# Mutating a nanobody against a hemerythrin domain-containing protein

Target, a hemerythrin domain-containing protein from Caulobacteraceae: MAPSRAQVAETPDDLLSDPIAWLFAEHHRHRQFCDLMQRTSMATNYDEALLSWLLDFVVHELALHVLDEEEDLFPLMRARAQPEDDLDKVLTRLSGEHAKDLTRAAAVRRHLETCLRQQAPISRSNVRRRALESFAVQERSHLALENAVVLPIARLRLTERDLVELSNRLATRRGIARRPARRADPKIGAG

Starting nanobody, numbered sequentially along the chain: QVQLQESGGGLVQPGGSLRLSCTASESLEINLRNGWYRQISGKERELVARILTQSGKTDYSDSVKGRFTITRDNTKNTVYLQMNSLKRGDTAVYYCNASAFLGGKWVKIWGQGTQVTVSS

In silico complex, binder last:
Amino acid sequence: MAPSRAQVAETPDDLLSDPIAWLFAEHHRHRQFCDLMQRTSMATNYDEALLSWLLDFVVHELALHVLDEEEDLFPLMRARAQPEDDLDKVLTRLSGEHAKDLTRAAAVRRHLETCLRQQAPISRSNVRRRALESFAVQERSHLALENAVVLPIARLRLTERDLVELSNRLATRRGIARRPARRADPKIGAG
Amino acid sequence: QVQLQESGGGLVQPGGSLRLSCTASESLEINLRNGWYRQISGKERELVARILTQSGKTDYSDSVKGRFTITRDNTKNTVYLQMNSLKRGDTAVYYCNASAFLGGKWVKIWGQGTQVTVSS
């Protein structure tokens, strides 16, 4: 079966009313992206539209994901952490992984750009194939740790006010208009 | 210690233009996003414009769309805000920032601000 962007689901905007569930859905979308990248790295046909889509995803969506966590989620979690959560080591590790992922993404970007210029599939170069595979493997491992440890603790510790703030920041970063809750007045603050 | 330095503020008449600059004192390990914010007297700091360094995509507050343009010169580690068709309501202290990885940590680095005054 040929790789296709249809293999990566969209995260519904209305899920933002439950931002932890939205983050789980985003991690699922990013895992599907990693699977697609890995499958595309082995495909023998040249598919310009698919390579362009992968390029756009890896330079744009990864940056948004890192900002979601480093600017919004992790600071809120640190503010609510209890000693038994043991968050400091996990969050520090994940912050370092974000930096390494961005470095790997820059290399993947260059490989995709080269394939687009040459009108060639990734699989023609073992160096490029391995770079995409390495990114996909490392990112899946990173997302698994976030799903197993970070998001469950976030659901346990973040208050309802924290979750409203998180929802608003996530939506604002993407230019998504949110419908205010019918019985609640959002607090207005510059972020 | 990395610092951001703003310049280009000043006094200008309504309808005029200014170009703000913001330069990092050293290269950042990873600079993920730059932004311009402003604080109108008596109000909270608000977003003006931001740019993702990897994709080049930009985002603007509604109040400045079509009048302000954020750009970045990677060779000079400098981000710019071109402000055209200035209005009295644009009077504020303008701050730049960076979301960056530095010294093993993700940090938000702020400049000290530059005053823009729009007055006839």

Every structure here is modelled, so every effect on binding is a prediction rather than a measurement.

Step 1. Per the model, F101M probably impairs recognition of the target. In the binder's CDR3 loop, F101 lies against target G96 and A99, whereas methionine keeps only A99. Glycine and alanine leave a flat patch on a helix, which a ring may cover better than a flexible chain. The starting design remains the incumbent, the best design so far.

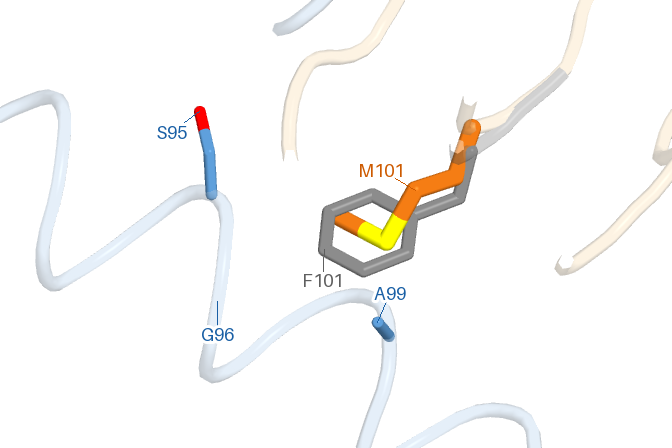
F101M near target S95, G96 and A99, with the old side chain gray, the new one orange and target residues blue. The close-ups each come from a single predicted structure, whose polar contacts are dashed; some don't hold up in repeat predictions, and the text doesn't count them.

Step 2. In the I30S/S55G variant, the predicted bond with the target is much weaker than in the incumbent. Binder I30 (CDR1) rests on target A99 and L102, and binder S55 (CDR2) on target V59 and H60. Both smaller replacements merely graze the surface, and binder Q54 loses its backbone hydrogen bond to target R109. The two mutations' effects cannot be separated, and neither is kept.

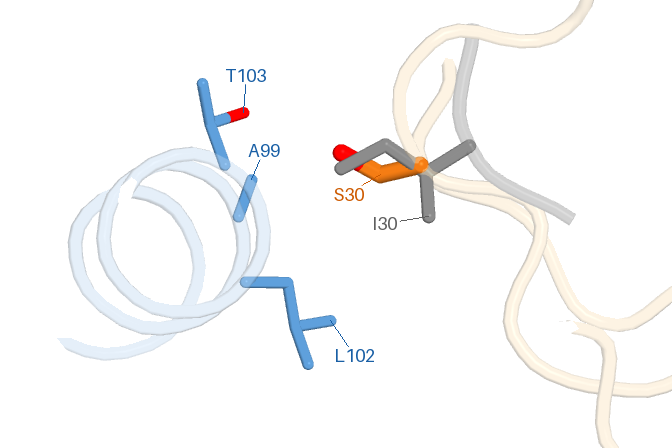
I30S near target A99, L102 and T103.

Step 3. The F101S variant is predicted to bind the target much worse and is discarded. The model cannot place this binder reliably, so there are no new contacts to read. A small polar serine is plausibly a poor substitute for the ring over target G96 and A99.

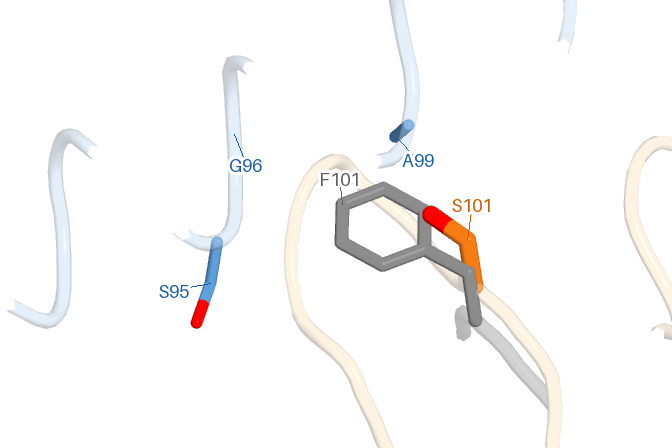
F101S near target S95, G96 and A99.

Step 4. With I30T, the binder is expected to bind less tightly. Threonine only brushes target A99 and gives up L102, while binder W106 loses contact with target V66. Threonine branches like isoleucine but is shorter and more polar, suggesting that this patch needs hydrophobic reach. I30 stays.

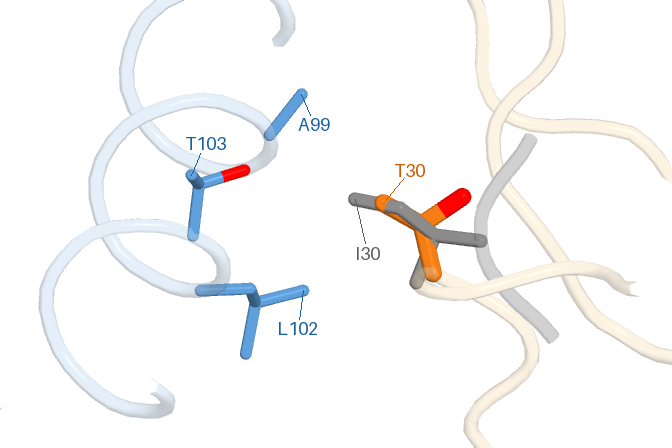
I30T near target A99, L102 and T103.

Step 5. I'd call L32G/S55T a heavy loser for predicted binding, and the incumbent stands. Binder L32 (CDR1) nestles among target A63, V66, L67 and L102, while binder S55 meets target V59 and H60. The variant has no trustworthy placement. Emptying that hydrophobic patch could be costly, but the added bulk at position 55 may also contribute.

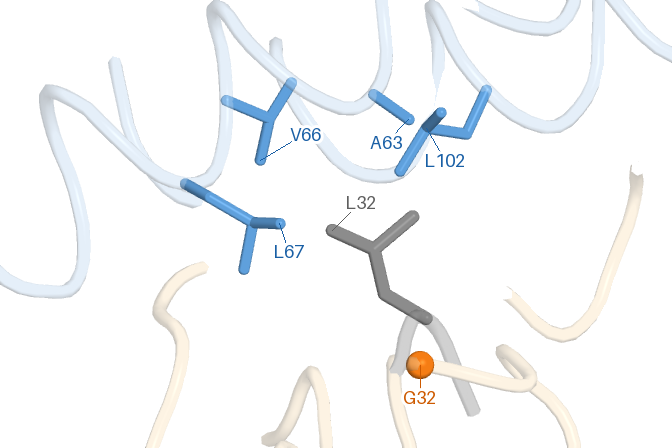
L32G near target A63, V66, L67 and L102, with the variant laid onto the earlier design's pose.

Step 6. Per the model, I30K probably impairs recognition of the target severely. Lysine leaves target A99 and L102 to lean on and hydrogen-bond with T103, and the binder shifts. The new polar contact apparently cannot repay the lost hydrophobic ones, so the mutation is dropped.

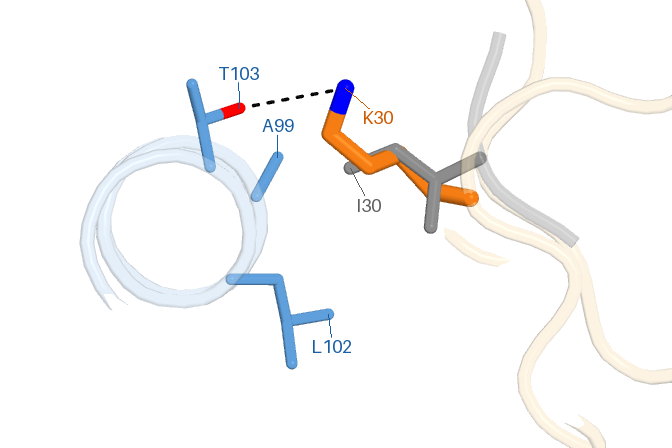
I30K near target A99, L102 and T103.

Step 7. In the Q54L variant, the modelled bond with the target is stronger than in the incumbent. This CDR2 position keeps its hydrogen bond to target R109, which uses the binder's backbone and so can survive a side-chain swap. The pose adjusts, and leucine adds contacts with target V59 and A106. Burying these nonpolar surfaces likely explains the gain. Q54L becomes the incumbent.

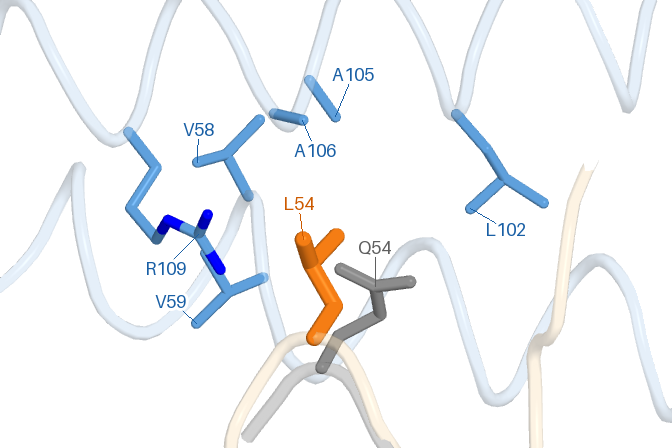
Q54L near target V58, V59, L102, A105, A106 and R109.

Step 8. The R50F variant probably binds the target worse, by the model's estimate, and is set aside. Binder R50 (CDR2) hydrogen-bonds to the backbone of target T172 in the starting design but has no consistent partner in the incumbent. Phenylalanine only skims target R173, the binder moves, and its I30 loses target L102. The cost may therefore be indirect.

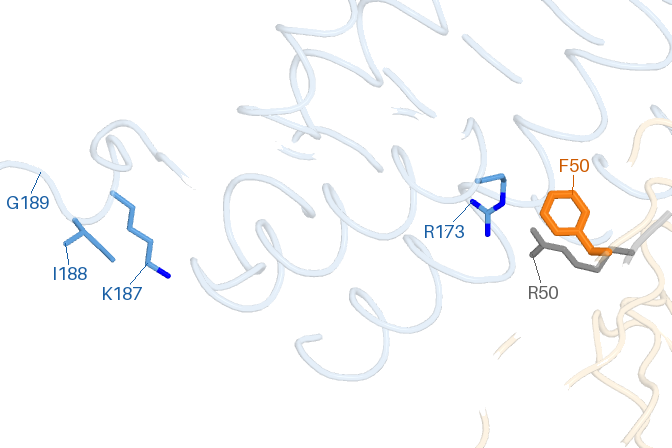
R50F near target R173, K187, I188 and G189.

Step 9. With F101Y/K105E, the binder is expected to bind more tightly. Tyrosine covers target G96 and A99 just as phenylalanine does, and CDR3 position 105 makes no lasting target contact as either lysine or glutamate. The contacts do not explain the gain, and neither the added hydroxyl nor the charge reversal can take sole credit. Both mutations join Q54L in the incumbent.

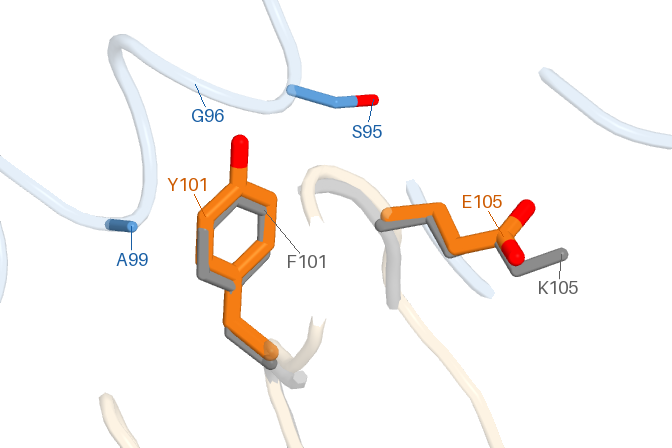
F101Y/K105E, shown with target S95, G96 and A99.

Step 10. I'd call L52V a loser by a wide margin for predicted binding, so L52 stays. This CDR2 leucine lightly touches target H60, A63, L64 and L67, while the shorter valine just reaches A63. Binder K57 also loses its salt bridge to target D56. The penalty is large for such light contacts, perhaps because leucine fills space that supports the loop.

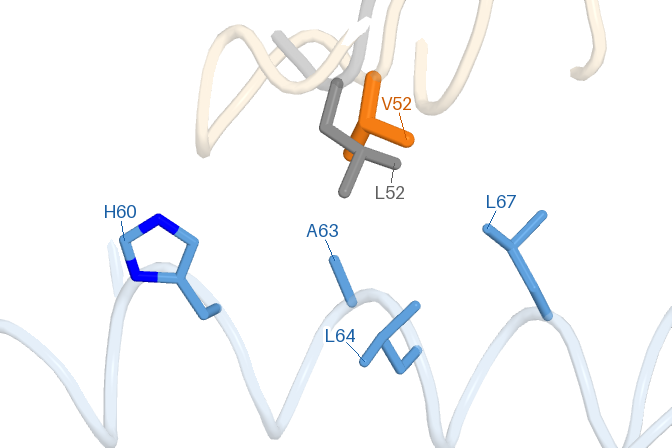
L52V near target H60, A63, L64 and L67.

Step 11. Per the model, Y101L probably does great harm to recognition of the target. Leucine loses target G96 and hardly reaches A99. Elsewhere, binder L52 settles against target H60 and L64, but binder L32 loses target A63. Hydrophobicity alone seems insufficient at position 101, where a flat ring appears to matter. Y101 is retained.

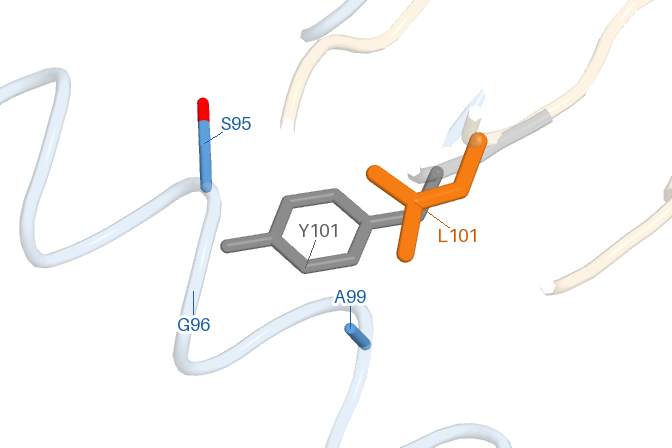
Y101L near target S95, G96 and A99.

Step 12. In the R33Y/S99R variant, the computed bond with the target is far weaker than in the incumbent. Target E71 ordinarily takes a salt bridge from binder R33 (CDR1) and a hydrogen bond from binder S99 (CDR3). The mutations swap those roles, with Y33 hydrogen-bonding and R99 pairing charges. Meanwhile binder L32 loses target A63, and binder K57 loses target D56 and H60. Fitting both large side chains may unsettle the wider interface, and the pair is dropped.

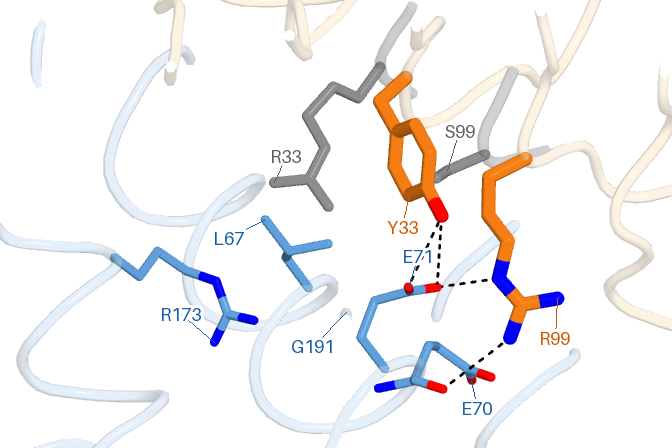
R33Y/S99R near target L67, E70, E71, R173 and G191.

Step 13. The R33Y variant is predicted to bind the target worse. Tyrosine keeps the contact with target L67 and avoids arginine's like-charge encounter with target R173. It also rests against and hydrogen-bonds to target E71, but cannot form a salt bridge. That charge pair appears to be worth the nearby repulsion, and R33 stays.

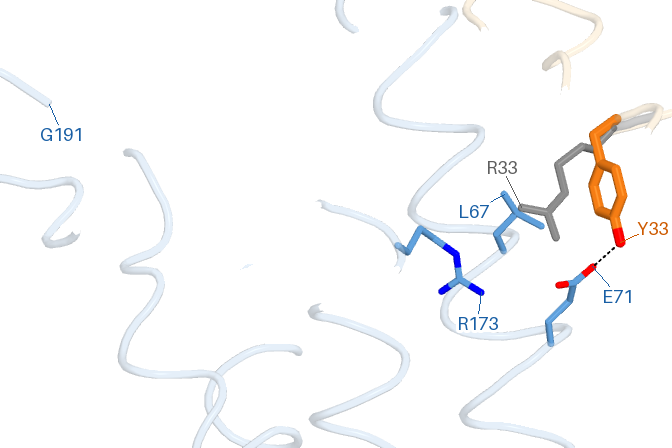
R33Y near target L67, E71, R173 and G191.

Step 14. With S99R alone, the binder is expected to bind less tightly. Serine's hydrogen bond to target E71 gives way to a salt bridge, plus a hydrogen bond to the backbone of target E70. These contacts look favorable and do not explain the loss, though crowding a second arginine near binder R33 might. Each half of step 12 thus hurts alone, less than the pair does, and S99 is kept.

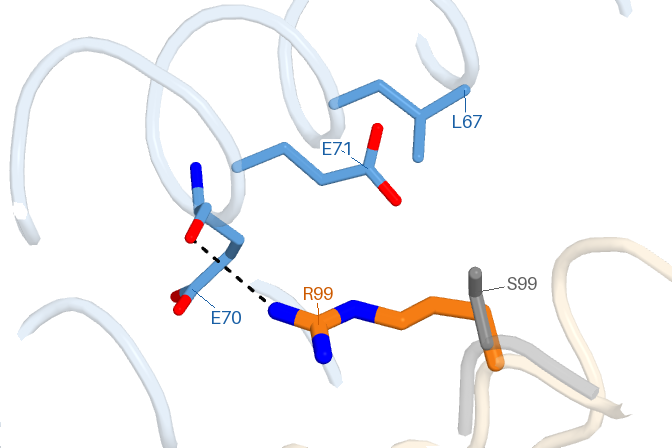
S99R near target L67, E70 and E71.

Step 15. I'd call I30T, now made on the updated incumbent, a loser for predicted binding. Isoleucine's contacts with target A99 and L102 shrink to glancing ones with A99 and T103. The agreement with step 4 strengthens the case for a larger nonpolar side chain here, and the incumbent is unchanged.

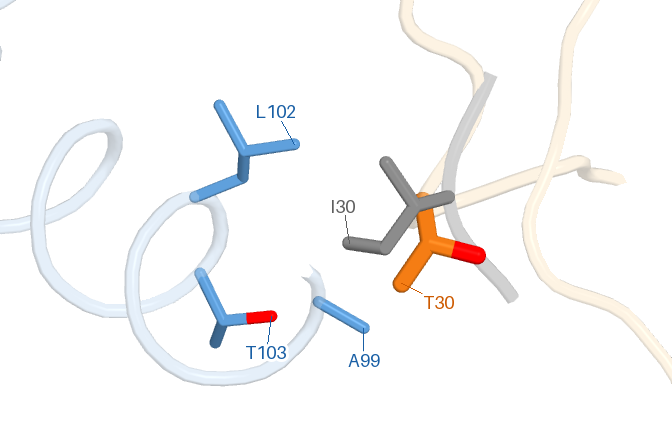
I30T near target A99, L102 and T103.

Step 16. Per the model, K57S probably leaves recognition of the target intact. Serine at this CDR2 position gives up the salt bridge to target D56 and most of the contact with H60. Such charge pairs can contribute little when water competes for both partners. This suggests that losing the same bridge is not the main cost in step 10. With no gain, the incumbent keeps K57.

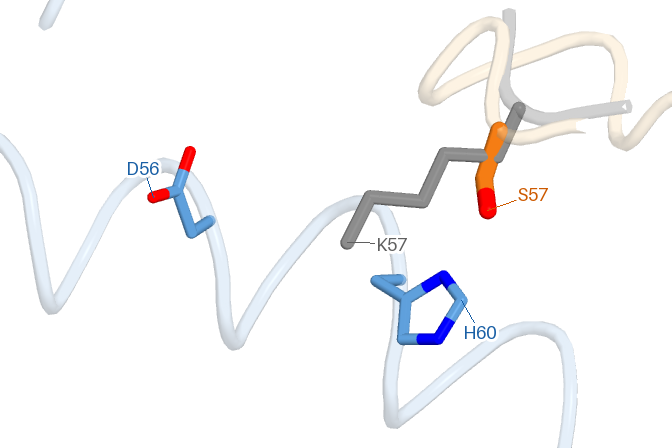
K57S near target D56 and H60.

Step 17. The Y101A variant binds the target far worse in the model and is discarded. Alanine still meets target A99 but leaves G96, and the binder repositions. Despite some new contacts elsewhere, binder I30 loses target A99, binder L54 loses target A106 and its hydrogen bond to R109, and binder R50 nears the like-charged target R173. The ring may help hold the whole pose in place.

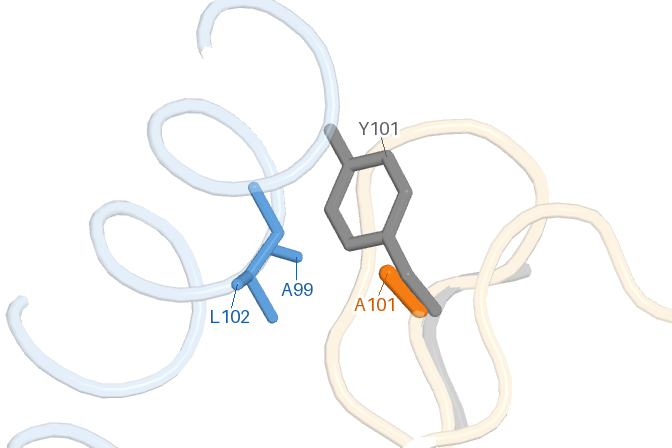
Y101A near target A99 and L102, with the old binder laid onto the new pose.

The best design overall is Q54L/F101Y/K105E, with a confidently modelled interface and far better predicted binding than the start: QVQLQESGGGLVQPGGSLRLSCTASESLEINLRNGWYRQISGKERELVARILTLSGKTDYSDSVKGRFTITRDNTKNTVYLQMNSLKRGDTAVYYCNASAYLGGEWVKIWGQGTQVTVSS

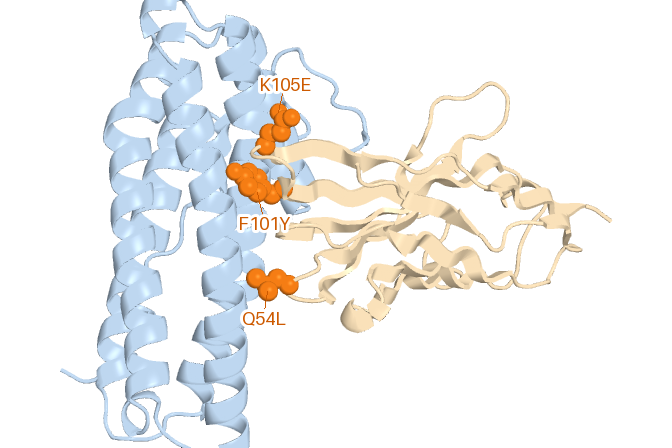
The final complex, with the target pale blue, the binder pale orange and side chains that differ from the start as orange spheres.

Against this target, the predictions favor a binder that covers the nonpolar faces of the helices. That means isoleucine at binder position 30 against target A99 and L102, leucine at 54 against target V59 and A106, and an aromatic ring at 101 over target G96 and A99. Tyrosine's advantage there is seen only together with K105E. Leucine is also strongly preferred to valine at 52. Binder L32 and W106 make broad contacts and look central, although L32 is never mutated alone and W106 is untested.

Around target E71, the predictions favor arginine at binder position 33 and a small serine at 99, whereas the charge at 57 appears dispensable. They argue against polar or charged residues at 30, nonaromatic residues at 101 and phenylalanine at 50, and against assuming that an extra hydrogen bond or salt bridge is a gain in itself.